# Substitutions in a minibinder against a Blautia RNase H domain protein

The target was an RNase H type-1 domain-containing protein from Blautia.

Target sequence: MRKVTLYIECSSTYIGKKPRLSGYVLEYITQGLPVTGQAFREGSGTYNQEYLLTIADALGHMKEPCELLICGSNRFVLNMIRDRLQIWAEHDFTSNGRPVMNQEEWQAVWEKIKEHKVSIQIGKHSYSGWLLTEMEDRNGSKEDERAKRSTKMEGRNENTENAKGGGHDRNTANGSDLSETKGLSR

Starting binder: DEDNIDELFKKNDFSKETIGELVQEFSYVLETGNDEEYKRFVEKFASEIGKSPEDAEKWLRELAKR

Computed backbone of the complex, before any changes:
């Protein structure tokens, strides 16, 4: 089985409903080099709901059964994927005679994840900083459309990004640049 | 505390969906018997509602009895 890592963040971890961005990086290693893809989505659901929708979107890009490591900060969602998702699926996503919360979102995740061998890693990860920064930039650009400033991301001297991202610049030097993706970039 | 739980949720603008998720998460944490997860969940909720962990725990246990 191919080994794939899914890295996830949301722009806010507020438990209630609010507008937020969510994003992911799918990464796998081929011939000693990382290949990545990423995407972002907007939503106004709860933290758990947006997390599930983001996972389902990322899984939709996987074409074959893999060894999948999911890394992220949402403890409840990741714990449920590890400990309860199969049990819920076996009981039509009910618990104590009632539908589980976010039943439809959980069903979508299950349909896409059930063929993979899944493990979980809770906490900050290699792409946490990059994802959060990128979401801040995307949110600022959308809210401030009149501010058509030249983005510092025009590729003028990646050194500025190095000062901001830390791990981002160092990885680039070894050809492990995430932009060498298999078509999941953006 | 002296505020009823319904007023607390209105003050924090928690939807019924959000409340349902809280109940589900807390029930899971209780079922696991994991003291660290329990403490972490209570502290997270306390932070979200601007209350002490002791008050937050009281609200969660009251909510779970519904």
């Amino acid at each position: 089985m191919r080994k794939v890592t899914l890295y996830i963040e949301c722009s806010s971890t507020y438990i209630g409903k609010k507008p937020r961005l969510s994003g992911y990086v799918l990464e796998y290693i081929t011939q000693g080099l990382p290949v990545t893809g990423q995407a972002f989505r907007e939503g106004s659901g709860t933290y758990n709901q947006e997390y599930l929708l983001t996972i389902a979107d990322a899984l939709g890009h996987m074409k074959e059964p893999c060894e999948l490591l999911i890394c992220g900060s949402n403890r409840f969602v990741l714990n449920m994927i590890r400990d309860r998702l199969q049990i819920w699926a076996e009981h039509d996503f009910t618990s104590n005679g009632r539908p589980v919360m976010n039943q439809e979102e959980w069903q979508a995740v299950w349909e896409k994840i059930k063929e993979h061998k899944v493990s979980i890693q809770i906490g900050k990860h290699s792409y946490s900083g990059w994802l959060l920064t990128e979401m801040e930039d995307r949110n600022g650009s959308k809210e401030d459309e009149r501010a058509k400033r030249s983005t510092k991301m025009e590729g003028r001297n990646e050194n500025t990004e190095n000062a901001k991202g830390g791990g981002h610049d160092r990885n680039t030097a070894n050809g492990s640049d995430l932009s060498e993706t298999k078509g999941l970039s953006r | 505390d002296e505020d009823n739980i319904d007023e607390l949720f209105k003050k924090n603008d928690f939807s019924k969906e959000t409340i349902g998720e809280l109940v589900q998460e807390f029930s899971y944490v209780l079922e696991t018997g994991n003291d660290e997860e329990y403490k972490r969940f209570v502290e997270k909720f306390a932070s979200e509602i601007g209350k002490s962990p002791e008050d937050a725990e009281k609200w969660l246990r009251e909510l779970a009895k519904r």

All structures and binding outcomes here were predicted from modeled complexes, not measured.

## G20S and E25K

In binder helix 2, Gly20 grazed target Met101, while Glu25 hydrogen-bonded to target Asn48 and lay against Phe76. The variant was a clear loser for predicted binding, with no reliable placement on the target. Reversing the charge at position 25 may have contributed, but the two substitutions could not be separated.

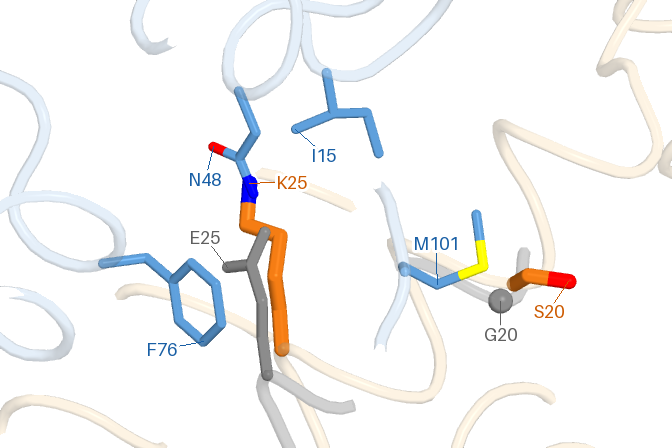
G20S and E25K near target Asn48, Phe76 and Met101, with old side chains gray, new ones orange and target residues blue. Only one of the repeated predictions is pictured each time, with dashes for its possible hydrogen bonds; the text follows the consensus of the predictions, so the two can differ.

## E17D, E25S, R40N and K44L

Binder Glu17 formed a salt bridge with target Lys17, and Glu25 bonded to target Asn48. In binder helix 3, Arg40 sat against the like-charged target Arg75, and Lys44 skimmed target Thr13 and Ile15.

Predicted binding got worse, and the starting design remained the baseline. Asp17 kept the bridge and gained a hydrogen bond to target Gln49. However, Ser25 lost its bond, Asn40 and Leu44 made little contact, and binder Tyr28 left target Phe76. These losses possibly outweighed the gains.

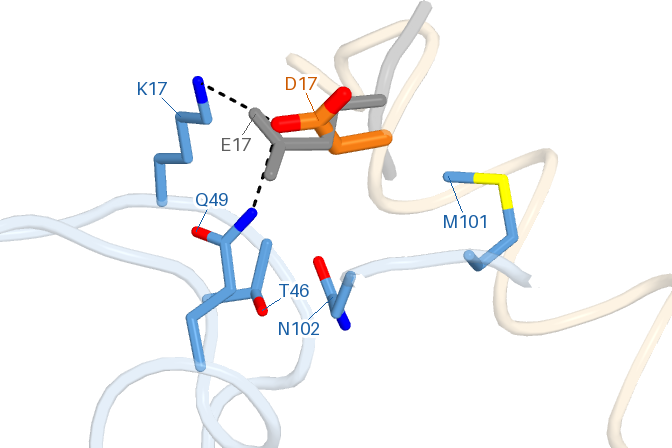
E17D beside target Lys17, Gln49 and Met101.

## F14V, E21D, R40M and E48R

Binder Phe14, in a loop, and Glu48, in helix 3, rested on target Tyr14 and Ile15. Binder Glu21 hydrogen-bonded to target Thr46 and Asn102, and Arg40 met target Arg75.

The consequence was greatly weakened predicted binding, with no dependable pose. Valine offers less surface than phenylalanine and aspartate less reach than glutamate, so several contacts may have suffered together.

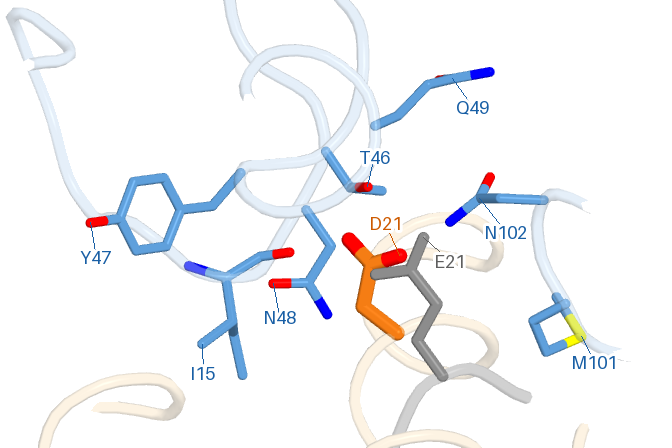
E21D near target Thr46 and Asn102, overlaid on the baseline pose.

## E21P and E48R

Besides its hydrogen bonds, binder Glu21 packed against target Thr46 and Met101, while Glu48 covered target Tyr14 and Ile15. With both replaced, binding was expected to be much poorer, and the complex was uncertain. Proline cannot make glutamate's side-chain bonds and tends to distort helices, although Arg48 could also have been responsible.

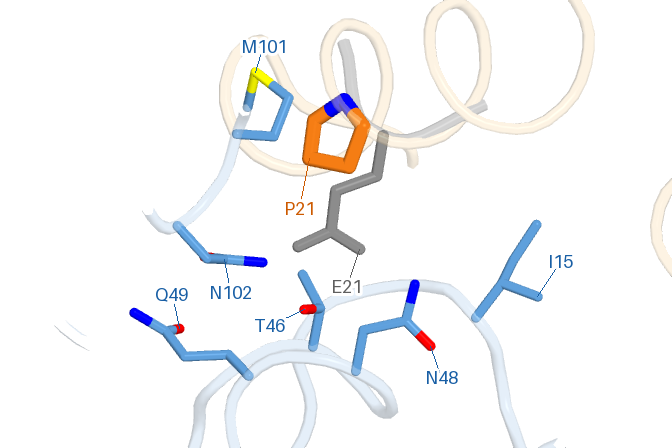
E21P near target Thr46, Met101 and Asn102, overlaid on the baseline pose.

## Q24E and E37D

Binder Gln24, in helix 2, touched target Phe76 and Met101 and hydrogen-bonded to the Met101 backbone. Binder Glu37, in helix 3, paired with target Arg75.

This variant was a predicted improvement and became the baseline. Glu24 and Asp37 kept the same partners, so their contacts did not explain the gain. Elsewhere, binder Glu25 no longer bonded to target Asn48, while binder Lys44 and Glu48 bonded to the backbone of target Thr13 and Ile15, respectively.

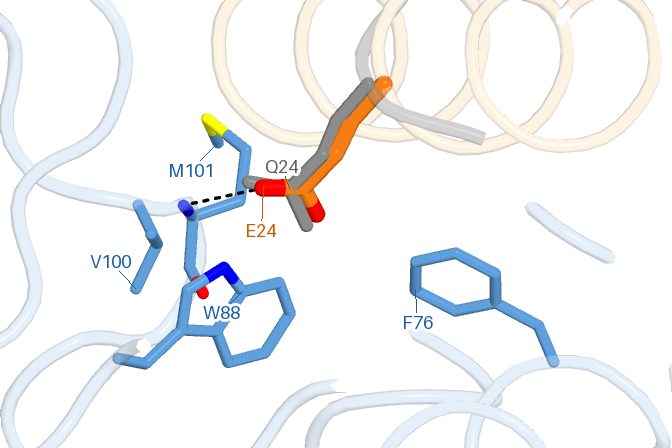
Q24E beside target Phe76 and Met101.

## E25T and Y28W

Binder Glu25 lay against target Phe76. One helical turn along, Tyr28 spanned target Phe76, Asn79, Met80 and Arg84 and hydrogen-bonded to Asp83.

The pair was about neutral for predicted binding and was not kept. Thr25 still met Phe76. Trp28 retained Phe76, Asn79 and Met80 but gave up Asp83 and Arg84, and binder Phe14 and Phe45 lost target Ile15. The broader ring may have offset these losses.

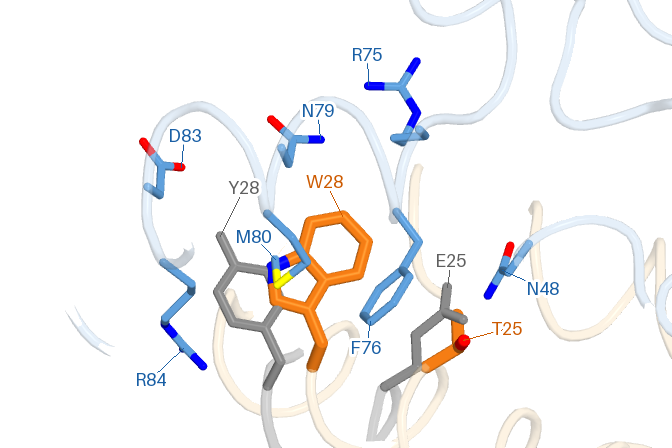
E25T and Y28W near target Phe76, Asn79, Met80 and Asp83.

## E24Y, E31D, D37E and E48A

Binder Glu24 and Glu48 bonded to the target backbone at Met101 and Ile15. Binder Glu31 and Asp37 formed salt bridges with target Arg84 and Arg75.

Predicted binding fell sharply, leaving no trustworthy pose. Alanine has no side-chain hydrogen-bonding group, and tyrosine may have been too bulky at position 24. D37E merely restored the starting residue, making it a less likely cause.

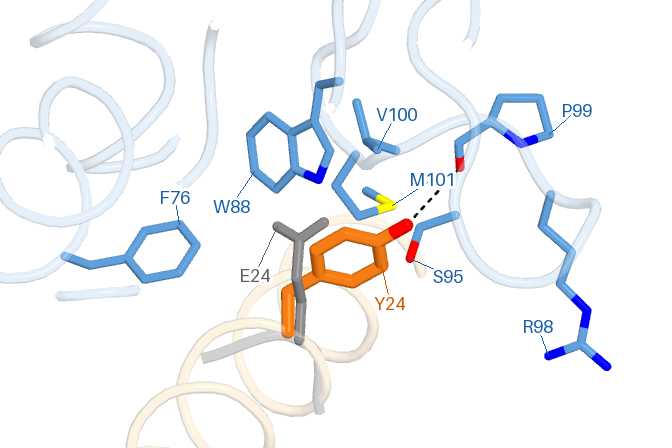
E24Y near target Phe76, Trp88 and Met101.

## E24Y and E25V

Binder Glu24 and Glu25 both touched target Phe76, with Glu24 also reaching Met101. The result was much weaker predicted binding and no convincing complex. Tyr24 again came under suspicion, though valine, which favors helices less than glutamate does, may have shared the blame.

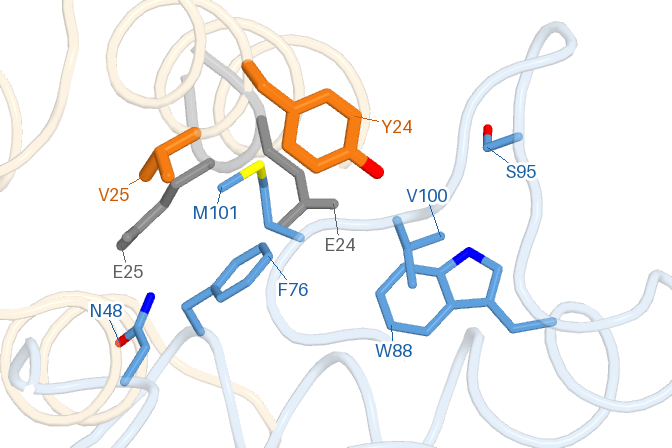
E24Y and E25V near target Phe76 and Met101, overlaid on the baseline pose.

## E21A and E25S

Binder Glu21 bridged target Thr46 and Asn102, and Glu25 rested on target Phe76. With these shortened, binding was predicted to be poorer.

Ser25 kept Phe76 and bonded to target Asn48, but Ala21 retained only packing against Thr46. Binder Glu17 also lost its salt bridge to target Lys17. New hydrogen bonds from binder Thr18 and Glu24 apparently did not compensate.

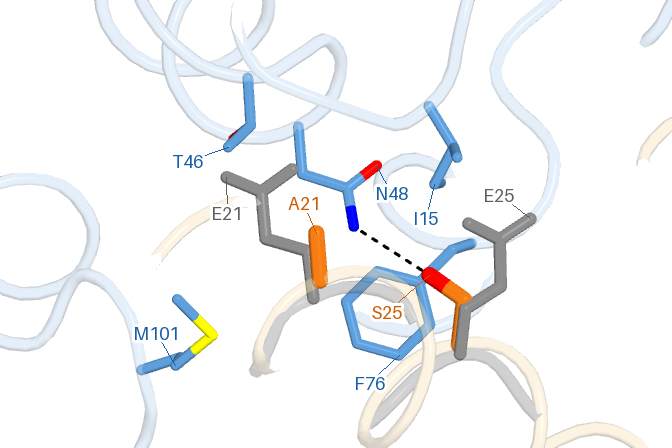
E21A and E25S near target Thr46, Asn48 and Phe76, with the old binder overlaid on the new pose.

## E21F, E25Q, Y28F and E48L

Binder Glu21 hydrogen-bonded to target Thr46 and Asn102, Tyr28 to target Asp83, and Glu48 to the target Ile15 backbone. Binder Glu25 touched target Phe76.

This variant was a major predicted setback, without a credible pose. Three hydrogen-bonding side chains had become nonpolar, which plausibly left their target partners unsatisfied.

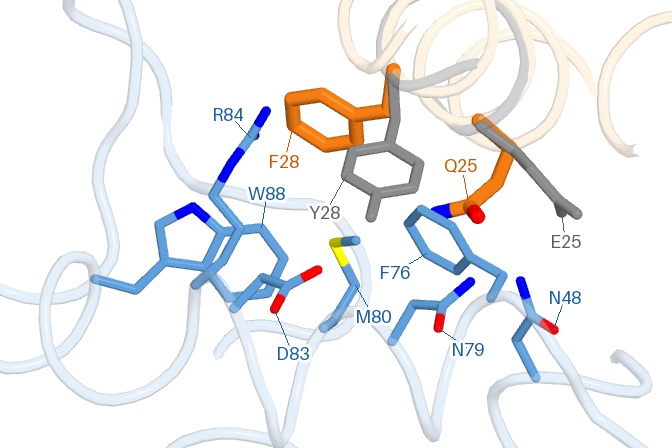
E25Q and Y28F near target Phe76, Met80 and Asp83, overlaid on the baseline pose.

## F14Y, G20Y, E21Q and E24D

Binder Phe14 covered target Tyr14 and Ile15. Binder Gly20 grazed target Met101, which Glu21 and Glu24 both packed against.

The set lost heavily in predicted binding. Tyr20 gained packing on Met101, and Gln21 preserved the bonds to target Thr46 and Asn102. However, the shorter Asp24 lost its backbone bond and hardly reached the target, while binder Tyr14 and Phe45 lost target Ile15. Either loss could have mattered.

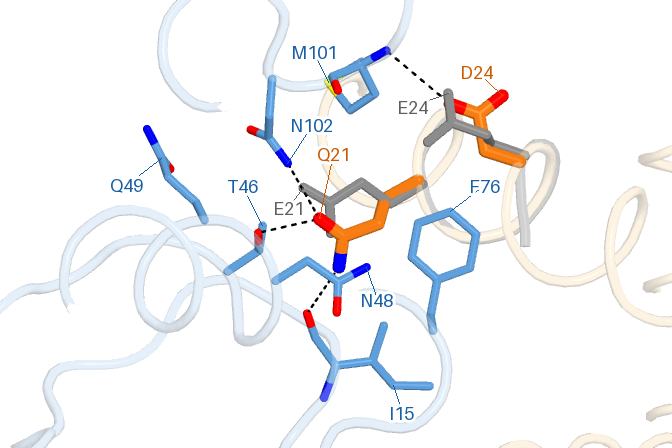
E21Q and E24D near target Thr46, Phe76, Met101 and Asn102.

## F14M and E25D

Binder Phe14 lay on target Tyr14 and Ile15, and Glu25 on target Phe76. Predicted binding dropped steeply, and no pose was reliable. Methionine lacks a flat ring and aspartate offers less packing surface, so preserving hydrophobicity and charge was apparently insufficient.

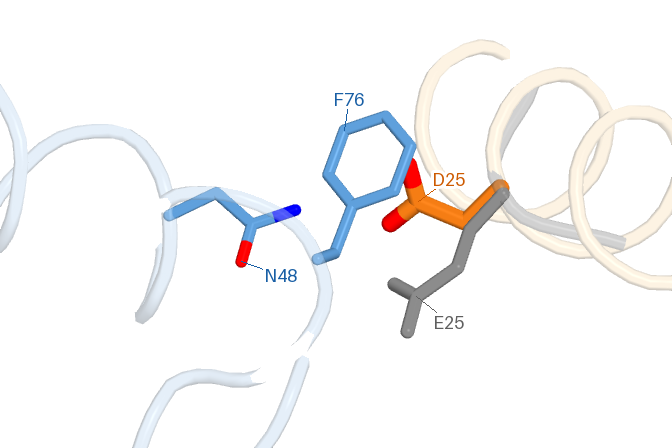
E25D near target Asn48 and Phe76, overlaid on the baseline pose.

## F14Y and E48S

Binder Phe14 and Glu48 shared target Tyr14 and Ile15, with Glu48 bonding to the Ile15 backbone. The consequence was far weaker predicted binding.

The binder shifted. Its Tyr14 kept both partners, but Ser48 only brushed Ile15. The salt bridge from binder Asp37 to target Arg75 and the bond from binder Lys44 to target Thr13 disappeared, suggesting that helix 3 had been displaced.

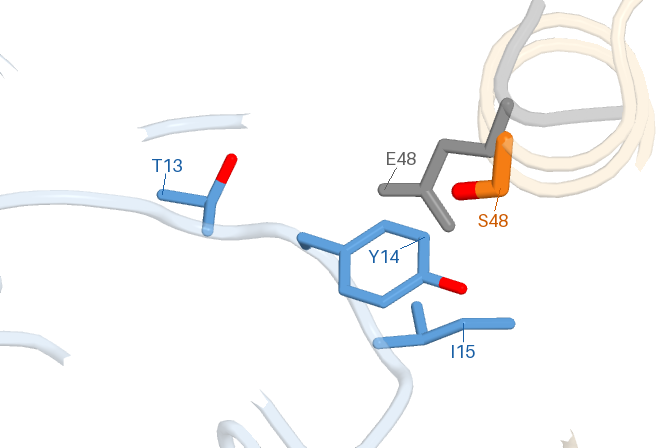
E48S beside target Thr13, Tyr14 and Ile15.

## E17D, E24V, Y28M and K44L

Binder Glu17 paired with target Lys17, and Glu24 and Tyr28 both touched target Phe76. Binder Lys44 bonded to the target Thr13 backbone.

With all four changed, binding was expected to be much poorer, and the placement was uncertain. Removing three polar groups and an aromatic ring probably cost too many contacts.

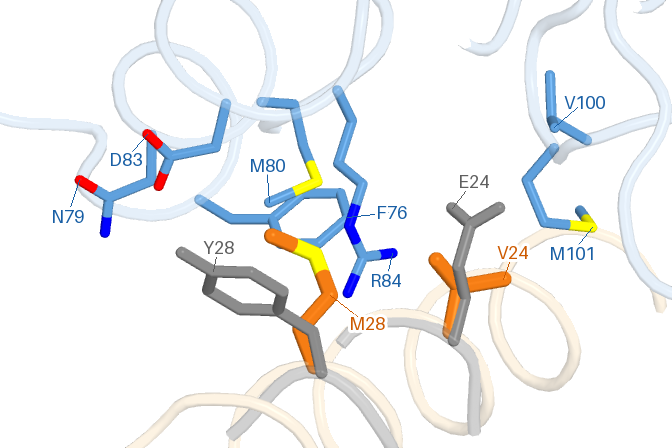
E24V and Y28M near target Phe76, Met80 and Met101, overlaid on the baseline pose.

## E25R and E48L

Binder Glu25 touched target Phe76, and Glu48 bonded to the target Ile15 backbone. The pair was a large predicted setback, with no dependable complex. Leucine could not supply that bond, and arginine, like lysine earlier, may have been unwelcome at position 25.

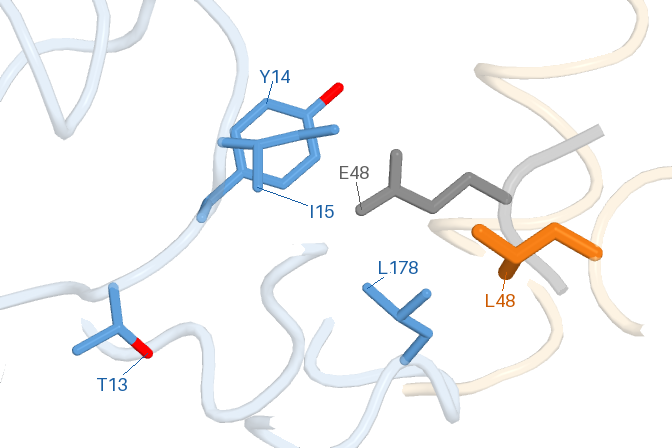
E48L near target Tyr14 and Ile15.

## D13E, F14Y, T18I and K44R

Binder Asp13, in the loop, had no stable target partner. Binder Phe14 covered target Tyr14 and Ile15, Thr18 met target Ile15 and Gly16, and Lys44 bonded to target Thr13.

The variant was a clear loser, with much weaker predicted binding. Glu13 remained unengaged, while Arg44 kept its bond and added packing on target Ile15 and Tyr47. However, binder Tyr14 and Ile18 both lost Ile15, and packing on target Lys17 diminished. The fit around this target loop had probably loosened.

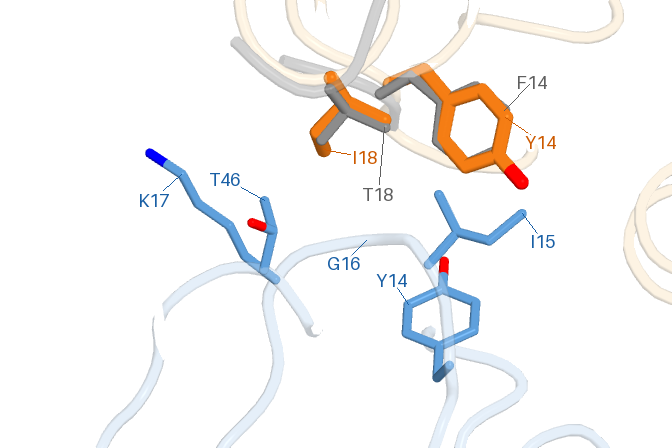
F14Y and T18I beside target Tyr14, Ile15, Gly16 and Lys17.

## N12H, Y28W, E48S and K51D

Binder Asn12, in helix 1, grazed target Tyr14, and the binder's loop residue Lys51 had no lasting partner. Binder Tyr28 spanned the target surface from Phe76 to Arg84, and Glu48 bonded to the target Ile15 backbone.

Predicted binding got better, and this variant became the baseline. His12 and Asp51 stayed peripheral, and Trp28 packed on target Phe76, Asn79 and Met80. Ser48 now kept both the packing and the backbone bond, so its earlier detachment may have depended on F14Y. Binder Lys44 traded its Thr13 bond for packing on target Tyr47, and binder Leu22 left Ile15. The contacts did not single out a cause for the gain.

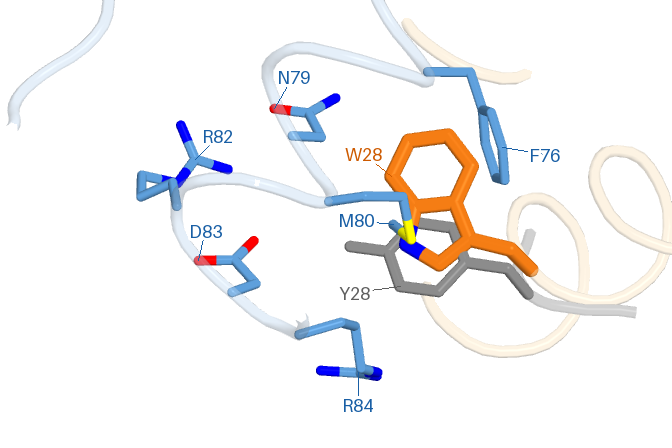
Y28W beside target Phe76, Asn79 and Met80.

## The final design

The best design carried N12H, Q24E, Y28W, E37D, E48S and K51D. Its predicted binding was far better than the starting binder's, and its interface was modeled with confidence.

Final binder: DEDNIDELFKKHDFSKETIGELVEEFSWVLETGNDEDYKRFVEKFASSIGDSPEDAEKWLRELAKR

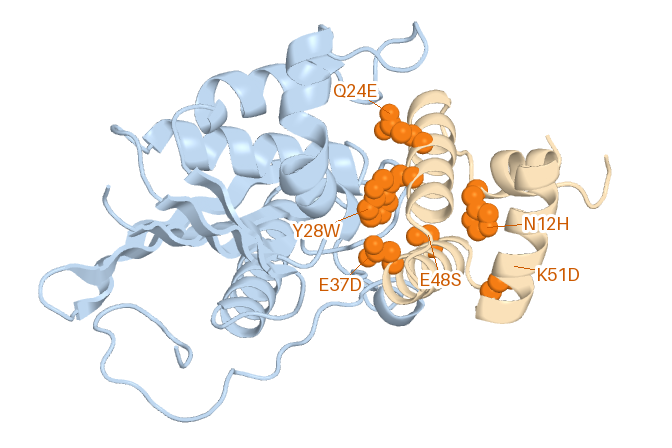
The final complex, with the target pale blue, the binder pale orange and side chains that differ from the start as orange spheres.

## What the predictions favored

Because substitutions always came in groups, these preferences were inferences.

Around the target loop from Tyr14 to Lys17, the predictions favored close packing by binder Phe14, Thr18 and Phe45, with acidic Glu17 facing target Lys17. Every variant replacing Phe14 fared much worse, even with tyrosine. Binder position 48 suited glutamate or serine when it could bond to the target Ile15 backbone, whereas alanine, leucine and arginine appeared only in variants with no reliable pose.

At the center, the predictions favored long polar side chains on binder helix 2: Glu21 for target Thr46 and Asn102, and Glu24 for target Phe76 and the Met101 backbone. Shorter, nonpolar or aromatic replacements at either position accompanied losses. Binder position 25 favored glutamate against Phe76 and appeared to tolerate threonine, while positive charge there seemed best avoided.

Farther along, the predictions favored tryptophan or tyrosine at binder position 28, covering target Phe76, Asn79 and Met80, and an acidic residue at binder position 37 to pair with target Arg75.